# Mutational analysis of a minibinder against a transglycosylase SLT domain-containing protein

The target is a bacterial transglycosylase SLT domain-containing protein.

Target sequence: MPGSQFKDNGGSVKGHTYTNIYDRYFQVSALEFFYEILPWQWFKAQGIAESSLNPEAVSPVGAFGIMQLMPGTEMDMAKKLGTVPSPLPHTNIRFGIAYDRQCWNIWKKESGIERIRFMLGSYNAGPGHIIEAQKIAALANLPTDKWQSITMALPEVTGRHSKETIDYVARIERLYEQLTTREKTA

Starting binder sequence: MDASDDFWDELIEFLRRLRADADDEARATELVSDFWDELYRMLDNGDDDDDIRRAWRRWRRRFRR

Backbone model:
Amino acid sequence: MPGSQFKDNGGSVKGHTYTNIYDRYFQVSALEFFYEILPWQWFKAQGIAESSLNPEAVSPVGAFGIMQLMPGTEMDMAKKLGTVPSPLPHTNIRFGIAYDRQCWNIWKKESGIERIRFMLGSYNAGPGHIIEAQKIAALANLPTDKWQSITMALPEVTGRHSKETIDYVARIERLYEQLTTREKTA
Amino acid sequence: MDASDDFWDELIEFLRRLRADADDEARATELVSDFWDELYRMLDNGDDDDDIRRAWRRWRRRFRR
């Protein structure tokens, strides 16, 4: 997206296109919580995977908005940021990225793409479940700083929900590549 | 060039430079926290990019020392 115009022309580019009308919110909140650590397109890819960038999305279990925040997480982020919950798209994006930063801060020994995967898995499954999977991986003598080890252990922690988490992380990586590769061909 | 795109690029570049001068992440956040509060307030009110641009220009003058 930096190569896309921020004024939301409503048009699509060739191939897979996603609206750019929320891009400034992703950019600002990525800068607020991640500075230059992660490109903002990671968080847009996440919003696409969570809701197809639908600000009114509601899951069967009550996750809301572009970033699919559970009410408890929304309240936690509001408290940490000294503000109140809001259904507005910019607030939903801000709180989602703040929660990503909280997840990111857990994984101090993981680096590069692995740390991103641990962060995203923690967002989707809850960090406690990823921590449990890491302990199981350690007991099985698997490398504990590799997401692949977590994918092998996670079914023992979350059962059938493990597939959702594994697919979620993989899909966001593909979306990120898609969003950033198009900018390079311009 | 689209003026809206230029504004967001300018804002991001300025905040990057301000952060680079800070000793750590918490200090960088503190330096820009008043602007984040004003920005999010303006977004809540539905203010347009021109209003936000004017507010940012006023805010950044604080760092000319």

All structures and binding outcomes described here are computational predictions rather than experimental measurements.

## 1. R19E

R19E is computed to be unfavorable, and the starting design remains the incumbent. Arg19, in the binder's first helix, rests against target Tyr35, whereas the Glu variant cannot be placed on the target with confidence. Glutamate offers an aromatic ring less nonpolar surface and may be repelled by the neighboring target Glu36.

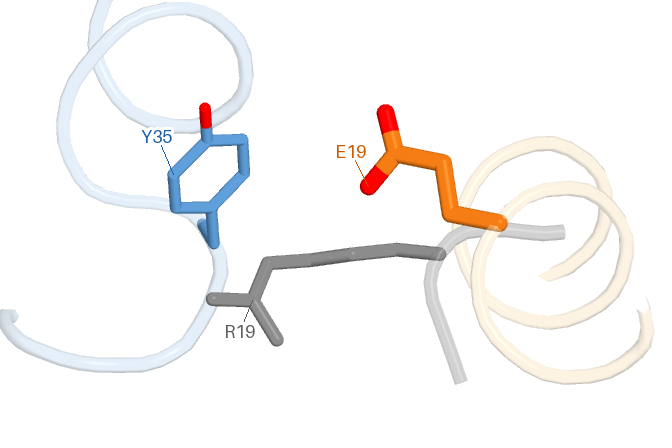
R19E near target Tyr35, with the old side chain in gray, the new one in orange and target residues in blue. Throughout, dashed lines are the polar contacts of just the one model drawn; the text follows the consensus of the predictions, so the two can differ.

## 2. W8A

Predicted affinity falls with W8A, which is discarded. Binder Trp8, in helix 1, lies against target Arg24 and Val28; with alanine, no reliable binding arrangement emerges. A methyl group is probably too small to cover this part of the target helix.

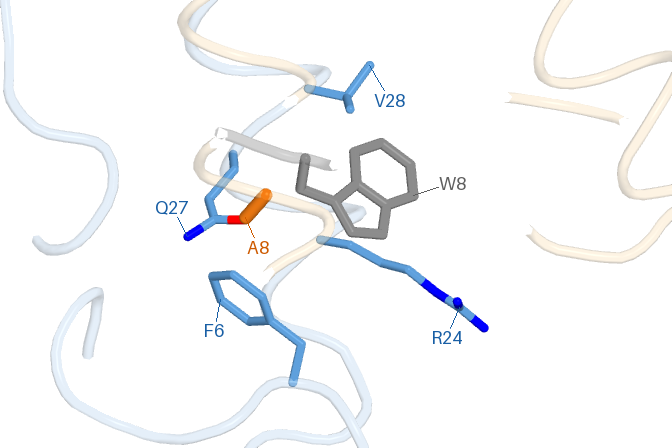
W8A laid onto the earlier design's pose, with target Phe6, Arg24, Gln27 and Val28.

## 3. S4W

The predicted effect of S4W is strongly positive, making this variant the incumbent. Ser4, near the start of binder helix 1, has no persistent target contact, but Trp4 reaches target Arg24, whose long side chain and flat guanidinium suit an indole ring.

The binder also repositions. Its Trp8 leaves Arg24 for target Gln27 and Leu31, and its Leu11 meets Leu31, while contacts from binder Ile12 to Gln27 and binder Arg16 to target Glu36 are lost. The gain plausibly reflects both the new ring and this rearrangement.

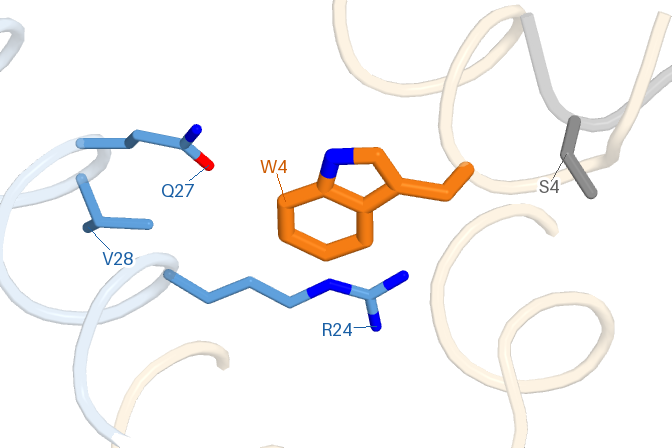
S4W with target Arg24, Gln27 and Val28, the old binder laid onto the new pose.

## 4. R19L

Predicted affinity rises with R19L, and the mutation is carried forward. Binder Leu19 retains the contact that arginine makes with target Tyr35, probably supplying nonpolar surface with less flexibility and no charge to desolvate. Hydrogen bonds also appear from binder Asp44 to target Tyr25 and His90, so the benefit may not be entirely local.

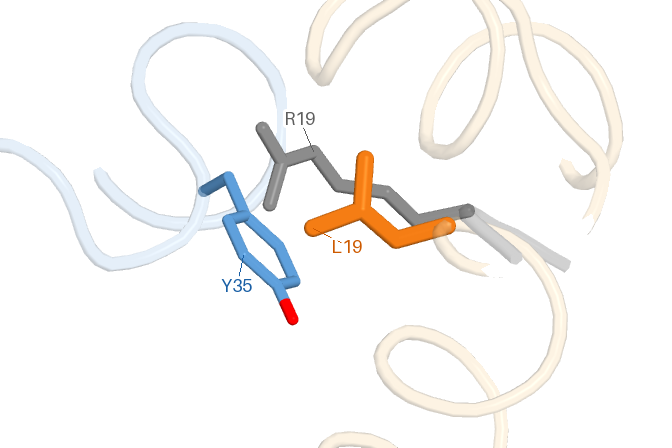
R19L beside target Tyr35.

## 5. T29H

T29H is computed to be favorable and joins S4W/R19L in the incumbent. In binder helix 2, Thr29 touches target Glu32 and hydrogen-bonds to its backbone. His29 also touches and hydrogen-bonds to Glu32, and extends to target Phe33, suggesting that a polar ring can serve both neighbors. Elsewhere, binder Trp4 gains target Val28, binder Glu25 loses target Ile37, and both new Asp44 hydrogen bonds disappear.

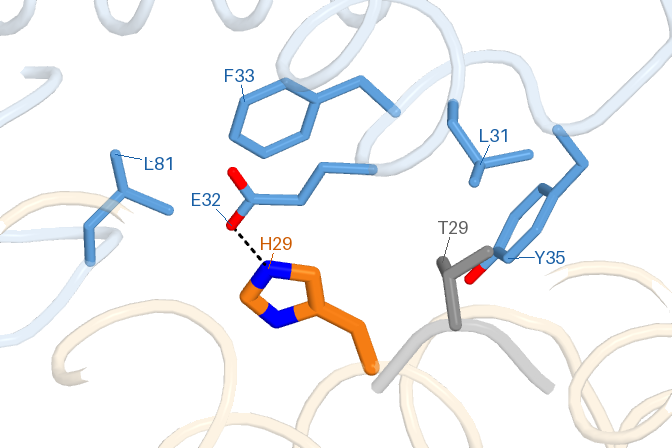
T29H among target Leu31, Glu32, Phe33, Tyr35 and Leu81.

## 6. D49A

D49A sharply lowers predicted affinity and is not kept. Asp49, in binder helix 3, forms a salt bridge with target Arg24, while alanine makes no lasting contact. Binder Leu15 also loses target Tyr35. The charge pair appears to be an important anchor.

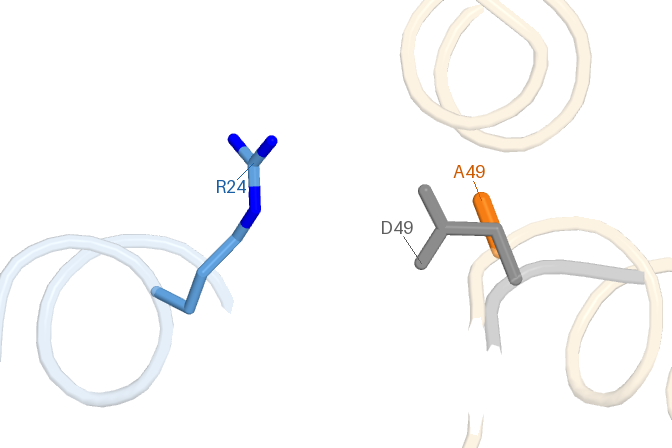
D49A near target Arg24.

## 7. D37N

The predicted effect of D37N is neutral, so the incumbent stands. The salt bridge from Asp37, in binder helix 2, to target Arg94 becomes a hydrogen bond from the similarly shaped asparagine. An uncharged acceptor seems sufficient here.

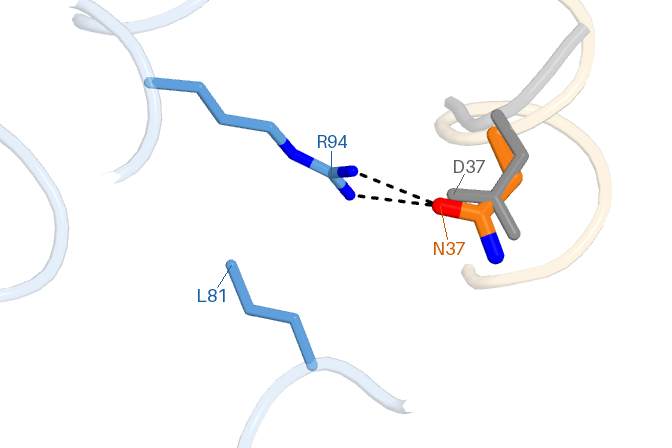
D37N with target Leu81 and Arg94.

## 8. H29Y

Predicted affinity is essentially unchanged by H29Y, and His29 is retained. Binder Tyr29 reproduces the hydrogen bond to target Glu32 and the contacts with Glu32 and Phe33. This is consistent with a preference for a hydrogen-bonding ring rather than histidine specifically.

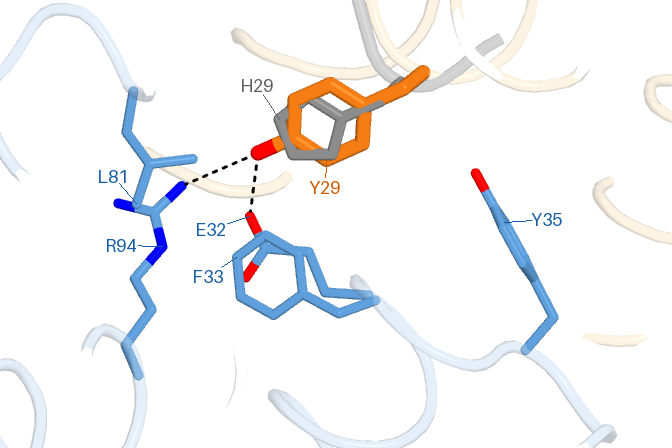
H29Y among target Glu32, Phe33, Tyr35, Leu81 and Arg94.

## 9. W4S

The reversion W4S is computed to be strongly unfavorable, and Trp4 stays. Binder Trp4 covers target Arg24 and Val28, whereas serine only grazes Arg24. Binder Trp8 returns to Arg24, abandoning target Gln27 and Leu31; binder Leu11 loses Leu31, and binder Ile12 meets Gln27 and Val28. This largely undoes the rearrangement of variant 3, suggesting that Trp4 determines how helix 1 sits.

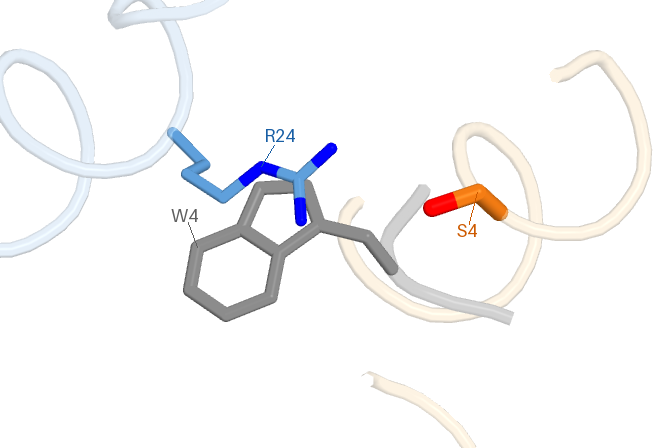
W4S beside target Arg24, the old binder laid onto the new pose.

## 10. Y40R

Predicted affinity falls steeply with Y40R, leaving the incumbent in place. Tyr40, in binder helix 2, contacts target Val28, Glu32, His90 and Arg94 and hydrogen-bonds to Ser29 and Glu32. Arginine forms a salt bridge with Glu32 and still reaches His90 and Arg94, but loses Val28 and Ser29. Its positive charge also lies close to Arg94, and repulsion probably adds to the cost. Other contacts are reshuffled, with binder Trp4, Leu15 and His29 losing target Val28, Tyr35 and Phe33, respectively.

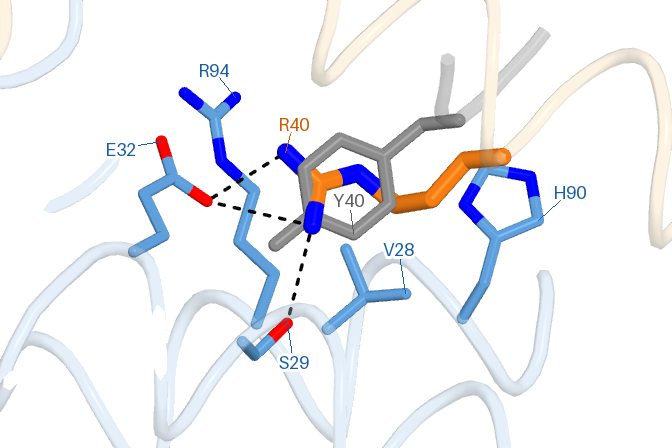
Y40R among target Val28, Ser29, Glu32, His90 and Arg94.

## 11. R16N

R16N is computed to be neutral and is not adopted. Arg16, in binder helix 1, forms a salt bridge with target Glu36; asparagine substitutes a hydrogen bond, and binder Ile12 gains contact with Glu36. A polar partner apparently satisfies this loop residue without a full charge.

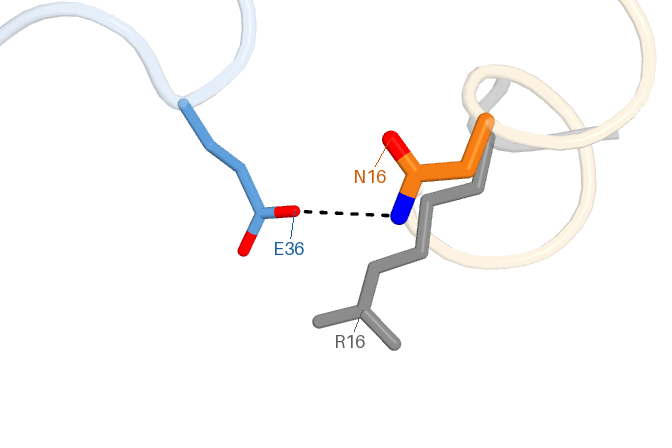
R16N beside target Glu36.

## 12. I12H

I12H has no appreciable predicted effect, so the incumbent keeps Ile12. Both side chains contact target Leu31 from binder helix 1. Histidine additionally touches and hydrogen-bonds to target Glu36, against which binder Arg16 now also rests. The cost of desolvating a more polar side chain may offset these additions.

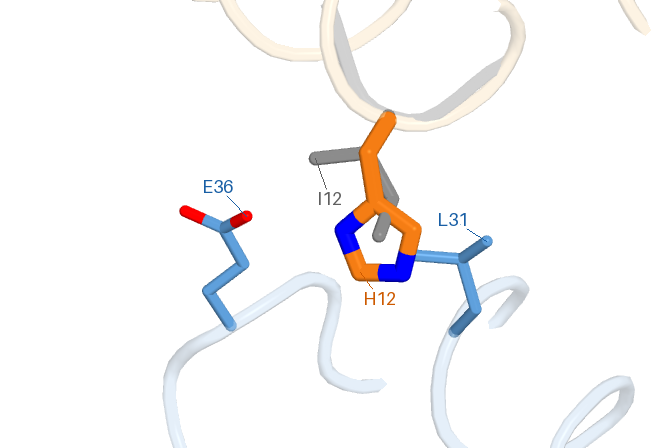
I12H with target Leu31 and Glu36.

## 13. D49H

The predicted effect of D49H is strongly negative, and Asp49 is retained. Like alanine, histidine gives up the salt bridge to target Arg24 without forming a stable replacement contact. The hydrogen bond from binder His29 to target Glu32 also disappears. Together, the two substitutions suggest that position 49 needs negative charge, for which a polar ring cannot compensate.

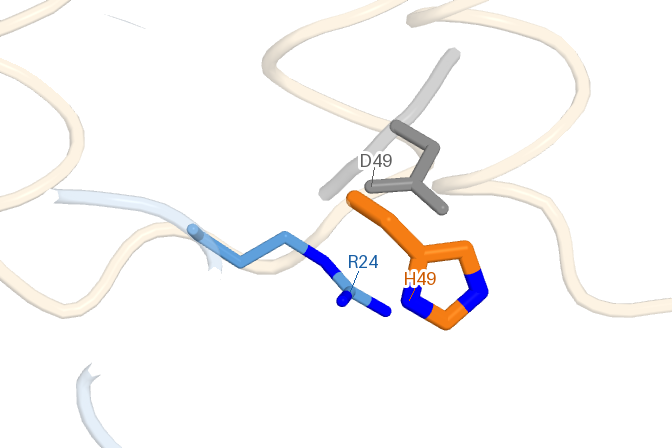
D49H near target Arg24.

## 14. W8L

Predicted affinity holds about level with W8L, which is not carried forward. Binder Trp8 contacts target Gln27, Val28 and Leu31, whereas leucine only brushes Gln27 and Leu31. Binder Leu11 and Leu15 lose Leu31, and binder His29 loses target Phe33. In exchange, binder Trp4 hydrogen-bonds to Gln27, while binder Ile12 and Leu43 meet target Glu36 and Arg24, respectively.

The contacts do not clearly explain this tolerance. Leucine is larger than the alanine of variant 2, and Trp4, absent from that variant, may now share the load.

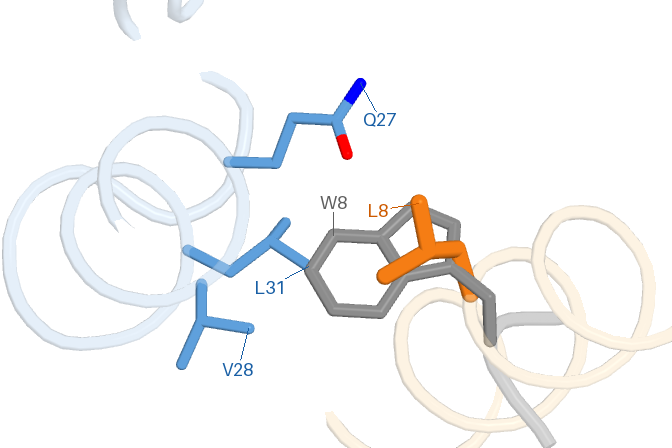
W8L with target Gln27, Val28 and Leu31.

## 15. Y40F

Y40F is computed to be highly unfavorable and is discarded. Removing the hydroxyl from binder Tyr40 eliminates its hydrogen bonds to target Ser29 and Glu32. The ring keeps target Val28 and His90 and gains Tyr25, but leaves Glu32 and Arg94. The binder shifts, making new contacts with target Leu81 and Gly82 while its Trp4, Trp8 and Leu15 lose target Val28, Leu31 and Tyr35, respectively. The hydroxyl therefore seems to help fix the whole pose.

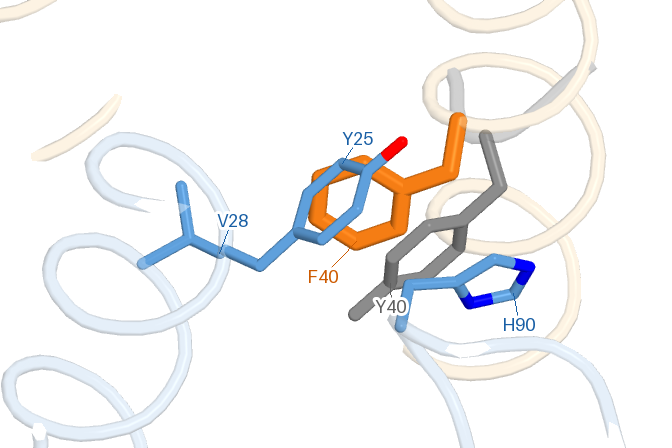
Y40F with target Tyr25, Val28 and His90, the old binder laid onto the new pose.

## Final design and target preferences

The best design is S4W/R19L/T29H, with a confidently modelled interface and far higher predicted affinity than the starting binder.

Final binder sequence: MDAWDDFWDELIEFLRRLLADADDEARAHELVSDFWDELYRMLDNGDDDDDIRRAWRRWRRRFRR

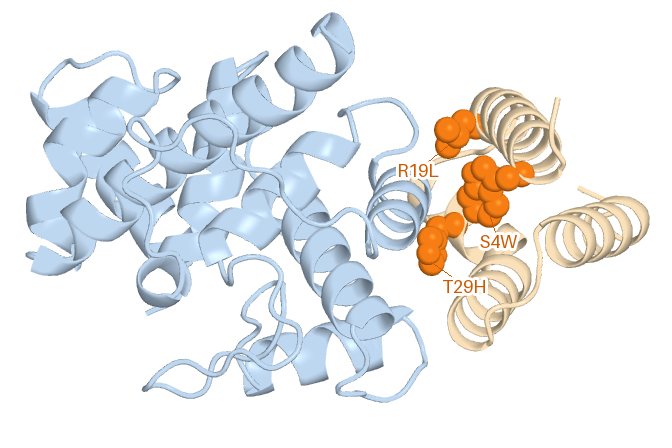
The final complex, with the target in pale blue, the binder in pale orange and side chains that differ from the start as orange spheres.

The predictions favor three binder anchors: Trp4 over target Arg24 and Val28, Asp49 paired with Arg24, and Tyr40 with its hydroxyl engaging target Ser29 and Glu32. They also favor nonpolar leucine at binder position 19, against target Tyr35, and a polar ring, histidine or tyrosine, at 29, beside target Glu32 and Phe33. Binder Leu11, Leu15, Trp36, Leu39 and Leu43 line the modelled hydrophobic interface, although none is tested by mutation.

Binder positions 16 and 37 tolerate uncharged asparagine, 12 accepts histidine, and 8 accepts leucine in a design carrying Trp4. The predictions argue against serine at 4, glutamate at 19, removal of the acid at 49, arginine or phenylalanine at 40 and, at least in the starting design, alanine at 8.